Client: Which residue stands out at this site on the Enterococcus single-stranded DNA-binding protein?

Consultant: A tyrosine on one of the target's helices, with aromatic, aliphatic and charged neighbours. Every structure and binding outcome we discuss comes from computation, and none from a laboratory measurement.

Client: The binder is a nanobody, numbered sequentially along its chain, as is the target.

The target sequence, possibly a single domain: LWFNQYCNLRETTYMRRADLFYQLINELDNLLVNDEFMISDMFKGFVWKKVSKADRLWLGREFLNKVKNNEVKNIKIMEKTSSNKQMYKKI

The starting nanobody: QVQLQESGGGLVQAGGSLRLSCTASGRTLSTFFYGWFRQAPGKDREFVAAIDWYFGPTDNAGSVKGRFTISRDNAKNTVYLQMNSLKPEDTAVYYCAARNVYLVRDPETYDYWGQGTQVTVSS

Predicted starting complex, target first:
Amino acid sequence: LWFNQYCNLRETTYMRRADLFYQLINELDNLLVNDEFMISDMFKGFVWKKVSKADRLWLGREFLNKVKNNEVKNIKIMEKTSSNKQMYKKI
Amino acid sequence: QVQLQESGGGLVQAGGSLRLSCTASGRTLSTFFYGWFRQAPGKDREFVAAIDWYFGPTDNAGSVKGRFTISRDNAKNTVYLQMNSLKPEDTAVYYCAARNVYLVRDPETYDYWGQGTQVTVSS
């Protein structure tokens, strides 16, 4: 099938990272307008703890870039927390 | 709920080109894959092409590889099918479809469908 054929032709890193991005996007549908979040809120804690540092950094950059480029719509970029975590708001 | 509207169909001579458009309104962020399917009279609906909206990988049916190109424009919420070197056997109603899961070639996995646009290729 297309997905399996695609996976065989591309790095498993791409598939793992795209899956993280899709999980994040799917979870945004559960937010109400004006809910504020950071990316880690959108994953169960035990799942997020197992995501590698490299994948967390990639996801953060990718999501922020797609929000900035209006590819992910209806999300406002908020001030970072005191611990330097990027915050967002559903609008 | 996503609503899909195709346009750009019509009558074209063999060897010609045509570009179909599919505009998505009410699009949710979770609509990750878009595809084009076609159905000729008396035949089953067949896969033509699909695209990963966010990351860009595409897939094309063998029968159209090298002739048709799927693409997208994020600003316009639109998916395109550029059809070159058209043949009479490309005559069909072309449907745009969208889904949020993998297996992009199987029409039964698509959640949202347009109403179709007729493409007729004359010799």

Each trial modifies the incumbent, the best design so far. What does F55Y in CDR2 do?

Consultant: It is expected to reduce affinity. The swap adds a hydroxyl to the ring, but neither this variant nor the starting design settles into a reliable pose, so no contact explains the loss.

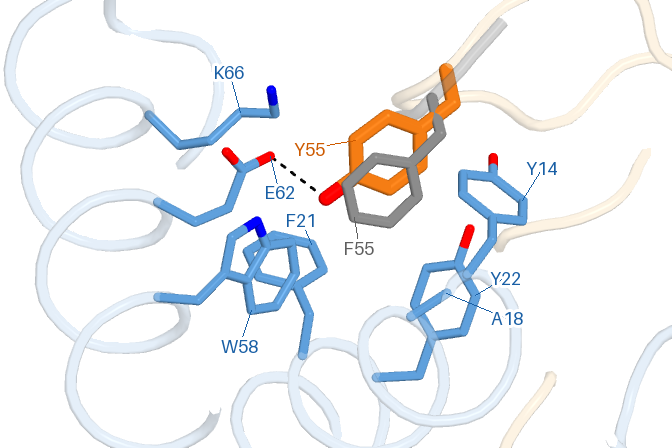
F55Y is shown near Tyr14, Phe21, Tyr22 and Trp58, with the old side chain gray, the new one orange and target residues blue. Dashes in these pictures mark polar contacts in a single prediction; the text goes by what most predictions agree on, which may be fewer bonds.

Client: And F55N?

Consultant: Computed binding goes down, again with an uncertain pose. Both replacements are more polar than phenylalanine, which suggests that this position prefers a purely hydrophobic ring. Phe55 stays.

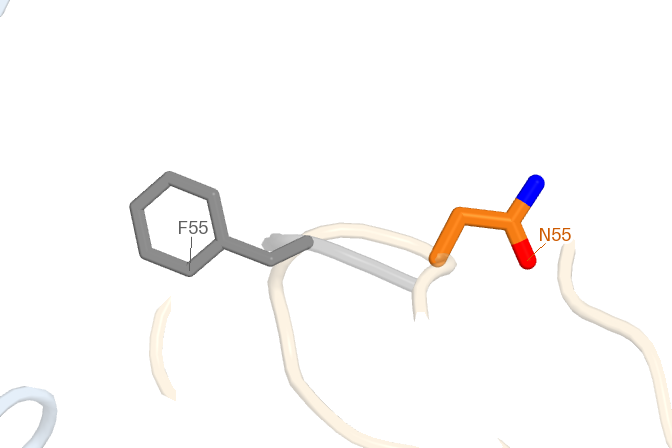
F55N is shown with the old binder overlaid on the new pose and no target residue close enough to draw.

Client: What about T58I, also in CDR2?

Consultant: The prediction is essentially level. The isoleucine rests against the target's Trp2, a reasonable hydrophobic pairing, but it brings no advantage and Thr58 remains.

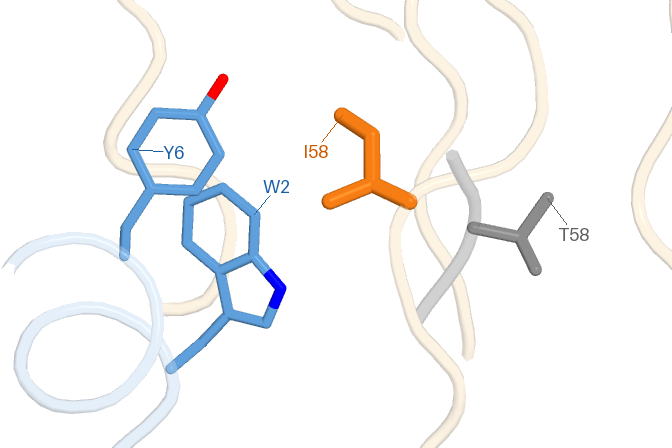
T58I is shown with the target's Trp2 and Tyr6.

Client: How does L29Q in CDR1 fare?

Consultant: It comes out far ahead in the prediction and becomes the incumbent. With leucine there is no dependable pose. Gln29 lies against the target's Val72 and hydrogen-bonds to the backbone of Lys73. Its amide offers a bond that leucine cannot make, which probably helps fix the nanobody against this target loop.

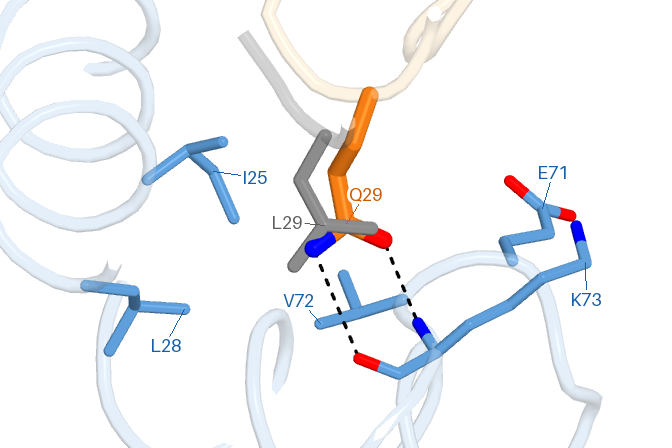
L29Q is shown with the target's Ile25, Val72 and Lys73.

Client: What happens with N100V in CDR3?

Consultant: Computed binding falls, so Asn100 stays. Neither side chain touches the target consistently, leaving the drop unexplained by contacts.

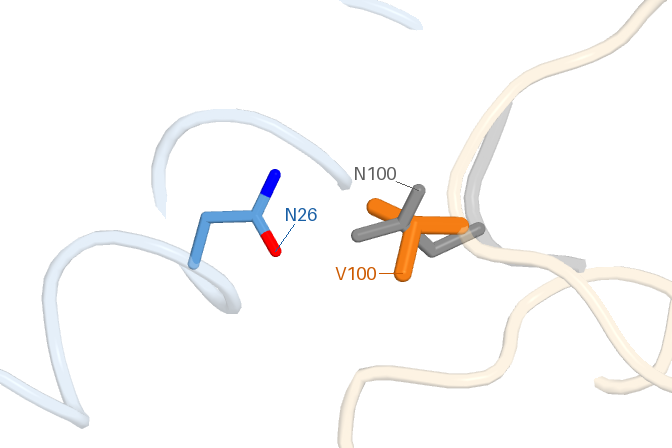
N100V is shown with the target's Asn26.

Client: And D52W in CDR2?

Consultant: That is expected to reduce affinity sharply. The binder's Asp52 hydrogen-bonds to the target's Tyr14 and Tyr22 and sits against Tyr14. With tryptophan, the pose becomes unreliable. A small carboxylate suits tyrosine hydroxyls, whereas the bulky indole likely crowds them and cannot accept their bonds. Asp52 is kept.

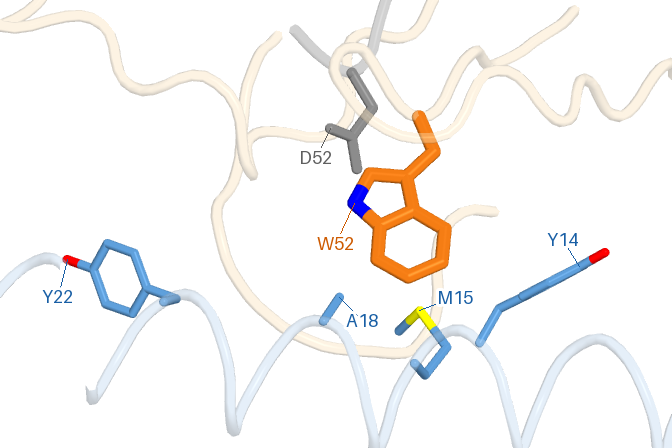
D52W is shown with the target's Tyr14, Met15, Ala18 and Tyr22.

Client: What does Y102R do in CDR3?

Consultant: Computed binding goes up, and the swap joins the incumbent. Tyr102 lies against the target's Met15 and Tyr22. Arg102 keeps the Met15 contact, packs against and hydrogen-bonds to Tyr14, and forms a salt bridge with Asp19. A long chain with a positive tip seems well matched to a hydrophobic patch beside an acid.

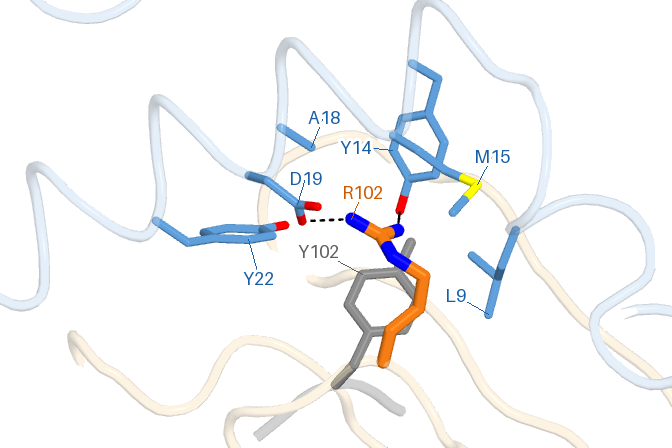
Y102R is shown with the target's Tyr14, Met15, Asp19 and Tyr22.

Client: How about Y54G in CDR2 together with R105Q in CDR3?

Consultant: The pair comes out far behind in the prediction and is dropped. The binder's Tyr54 rests on the target's Phe21, Tyr22 and Lys66, with a backbone hydrogen bond to Lys66, while Arg105 has no lasting contact. After the swaps, no trustworthy pose remains. The missing ring is the likelier cause, but this trial cannot separate the two.

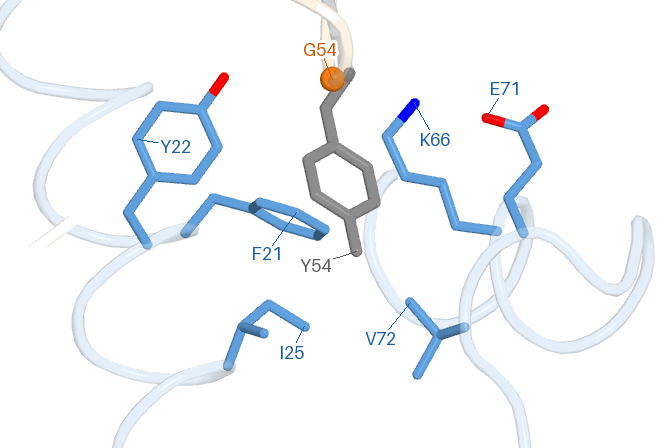
Y54G is shown with the target's Phe21, Tyr22, Lys66 and Glu71.

Client: And P57L in CDR2?

Consultant: Computed binding holds about steady, so Pro57 stays. Proline touches the target's Leu9 and Tyr14, whereas leucine reaches Trp2, Phe3 and Tyr14. The pose shifts, bringing the binder's Asp59 onto Trp2 but separating its Arg102 from Tyr14. The gains and losses may simply cancel.

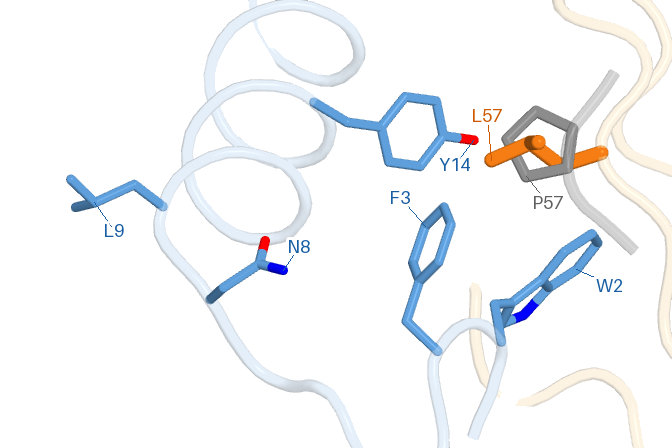
P57L is shown with the target's Trp2, Phe3, Leu9 and Tyr14.

Client: What of S30K in CDR1 with L103D in CDR3?

Consultant: Together they are expected to enhance affinity, and both enter the incumbent. Ser30 only grazes the target's Ile25, Asn26 and Asp29, while the longer, positive Lys30 lies along Asn26 and forms a salt bridge with Asp29. Position 103 has no persistent contact before or after. The binder's Thr58 also gains backbone-to-backbone hydrogen bonds with the target's Cys7 and Leu9. The salt bridge is a plausible contributor, but neither swap is tested alone.

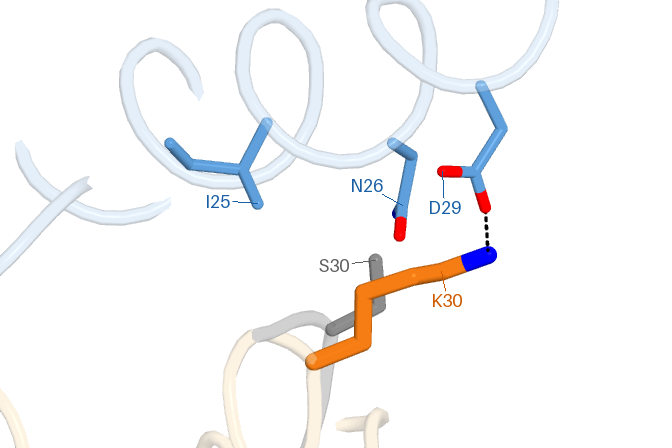
S30K is shown with the target's Ile25, Asn26 and Asp29.

Client: What does N100S give?

Consultant: Predicted affinity is about unchanged, and Asn100 remains. Serine, like asparagine, makes no regular contact with the target. Since valine does worse here, the binder's own loop may prefer a small polar residue.

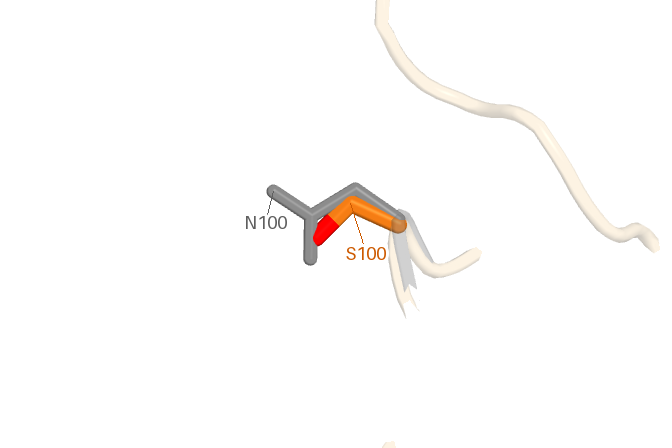
N100S is shown with no target residue close enough to draw.

Client: And E108A in CDR3?

Consultant: It ties with the incumbent in the prediction and is not adopted. Neither residue engages the target steadily. The binder's Arg105 no longer sits near the like-charged Arg10 of the target, but that brings no evident benefit.

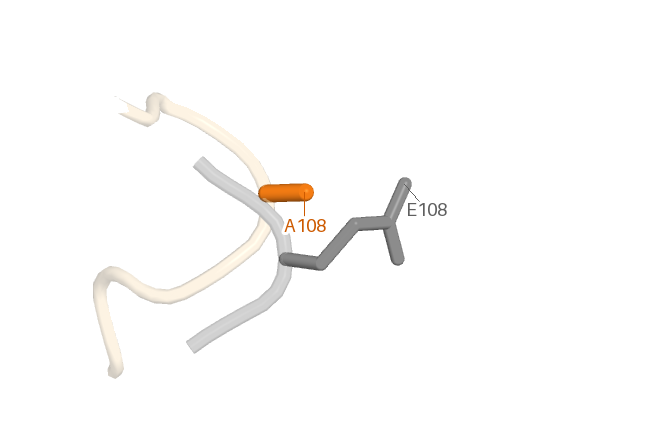
E108A is shown with no target residue near enough to appear.

Client: How does Q29A compare?

Consultant: Computed binding drops steeply. Alanine merely brushes the target's Ile25, giving up the Val72 packing and the bond to the Lys73 backbone. With leucine also doing poorly, the position appears to need both reach and a polar tip. Gln29 stays.

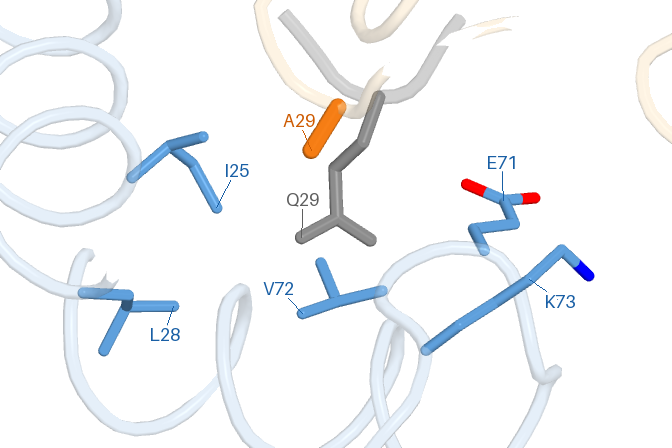
Q29A is shown with the target's Ile25, Val72 and Lys73.

Client: What about R102N?

Consultant: A large reduction in affinity is expected. In the incumbent, Arg102 hydrogen-bonds to the target's Leu9 backbone as well as engaging Tyr14, Met15 and Asp19. Asparagine only skims Met15. The pose moves, and the binder's Phe33, Asp52 and Pro57 lose their packing on the target's Leu9, Tyr22 and Cys7, respectively. A short, neutral side chain apparently cannot stand in for arginine.

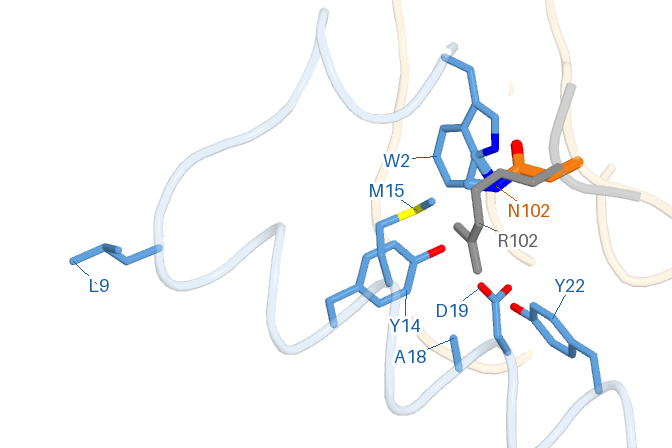
R102N is shown with the target's Leu9, Tyr14, Met15 and Asp19.

Client: And R102I?

Consultant: This too lands far behind in the prediction, so Arg102 is kept. Isoleucine hardly meets the target's Met15 and can form neither the side-chain hydrogen bonds nor the salt bridge. The binder's Asp52 loses its packing on Tyr22, and its Pro57 and Thr58 lose their hold on Cys7. Set against tyrosine, asparagine and isoleucine, arginine seems to win by combining length with charge.

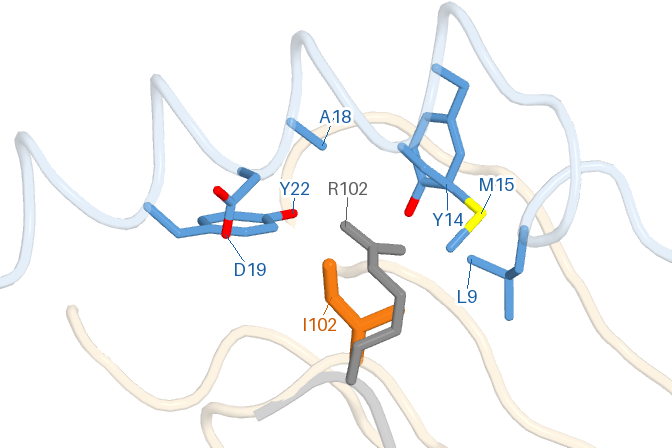
R102I is shown with the target's Leu9, Tyr14, Met15 and Asp19.

Client: What does Y54G do by itself?

Consultant: Computed binding goes down a long way, and Tyr54 stays. Here the tyrosine covers the target's Phe21, Tyr22, Lys66 and Glu71, while glycine offers only backbone hydrogen bonds to Tyr22 and Lys66. The binder's Gln29 also lets go of the target's Val72 and Lys73, and its Thr58 loses the bond to Cys7. Removing the ring is thus enough for a large predicted loss, perhaps because it also steadies contacts elsewhere.

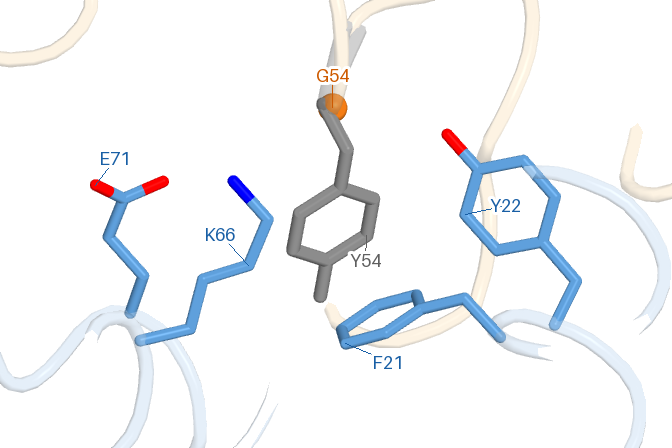
Y54G is shown with the target's Phe21, Tyr22, Lys66 and Glu71.

Client: And T58G?

Consultant: It comes out behind in the prediction and is set aside. Thr58 pairs its backbone with those of the target's Cys7 and Leu9, but glycine makes no stable contact. The pose shifts, costing the binder's Phe33, Asp52 and Pro57 some packing. Glycine has the same backbone bonding groups, so its flexibility may be the problem. That would fit the earlier tolerance of isoleucine, which is branched like threonine.

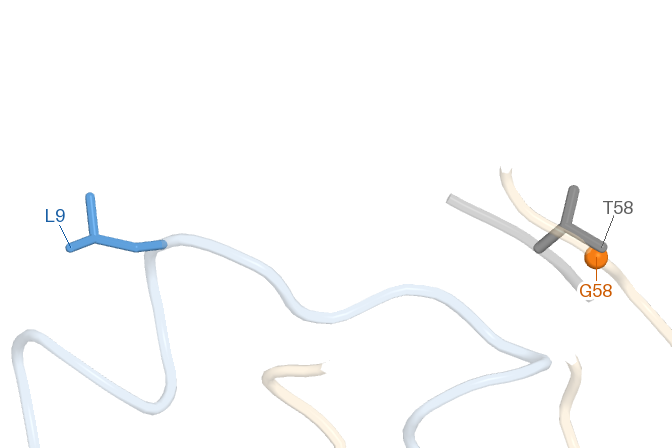
T58G is shown with the target's Leu9.

Client: What about F32W in CDR1 with P57R in CDR2?

Consultant: They are expected to reduce affinity greatly, and neither is kept. Phe32 lies on the target's Tyr22, Ile25 and Asn26, and tryptophan retains only Tyr22 and Ile25. Pro57 nestles against the target's Cys7, Asn8, Leu9 and Tyr14, whereas arginine touches Trp2 and Tyr14 and forms a salt bridge with Glu11. As the pose shifts, the binder's Lys30 gains a hydrogen bond to Asn26, but its Phe33 leaves Leu9 and its Asp52 stops packing on Tyr14 and Tyr22. The new polar contacts seem not to repay the lost fit, though neither swap can be blamed individually.

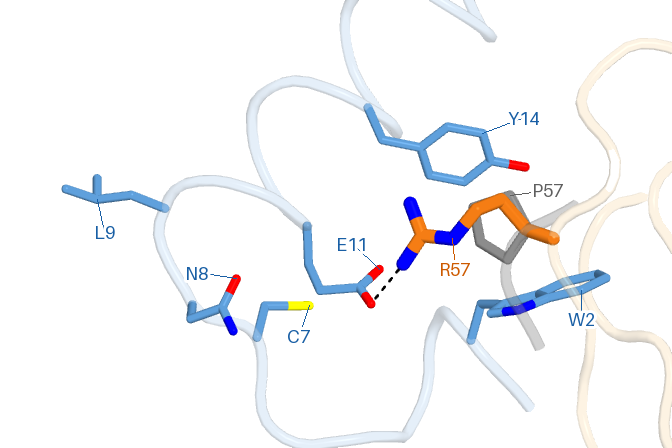
P57R is shown with the target's Trp2, Cys7, Leu9, Glu11 and Tyr14.

Client: Which design is best overall?

Consultant: The one carrying L29Q, S30K, Y102R and L103D. It comes out far ahead of the start in the prediction, with a confidently modelled interface.

Its sequence: QVQLQESGGGLVQAGGSLRLSCTASGRTQKTFFYGWFRQAPGKDREFVAAIDWYFGPTDNAGSVKGRFTISRDNAKNTVYLQMNSLKPEDTAVYYCAARNVRDVRDPETYDYWGQGTQVTVSS

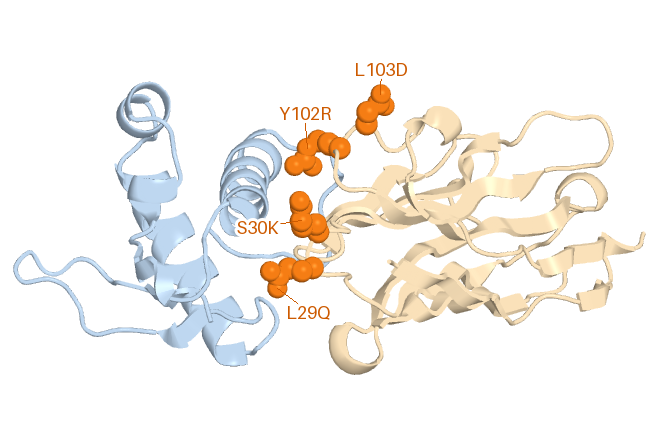
The final complex is shown with the target pale blue, the binder pale orange and side chains that differ from the start as orange spheres.

Client: So what does this target want from a binder?

Consultant: The predictions favor aromatic rings around the target's Tyr22, supplied by the binder's Phe32, Phe33, Tyr54 and Phe55. Phe55 also reaches across Tyr14, Ala18, Phe21, Trp58, Glu62 and Lys66 of the target. Among these rings, binder position 52 suits a small hydrogen-bond acceptor for the target's Tyr14 and Tyr22.

Around that core, they favor glutamine at binder position 29 for the target's Val72 and Lys73 backbone, and arginine at 102 for its Tyr14, Met15 and Asp19. Lysine at 30, facing the target's Asp29, is supported only together with L103D. The binder's Pro57 and Thr58 hold the target loop from Cys7 to Leu9.

The predictions argue against bulk at binder position 52, glycine at 54 or 58, added polarity at 55, valine at 100, and short or purely hydrophobic side chains at 29 and 102. They favor a new contact when it leaves the existing fit intact.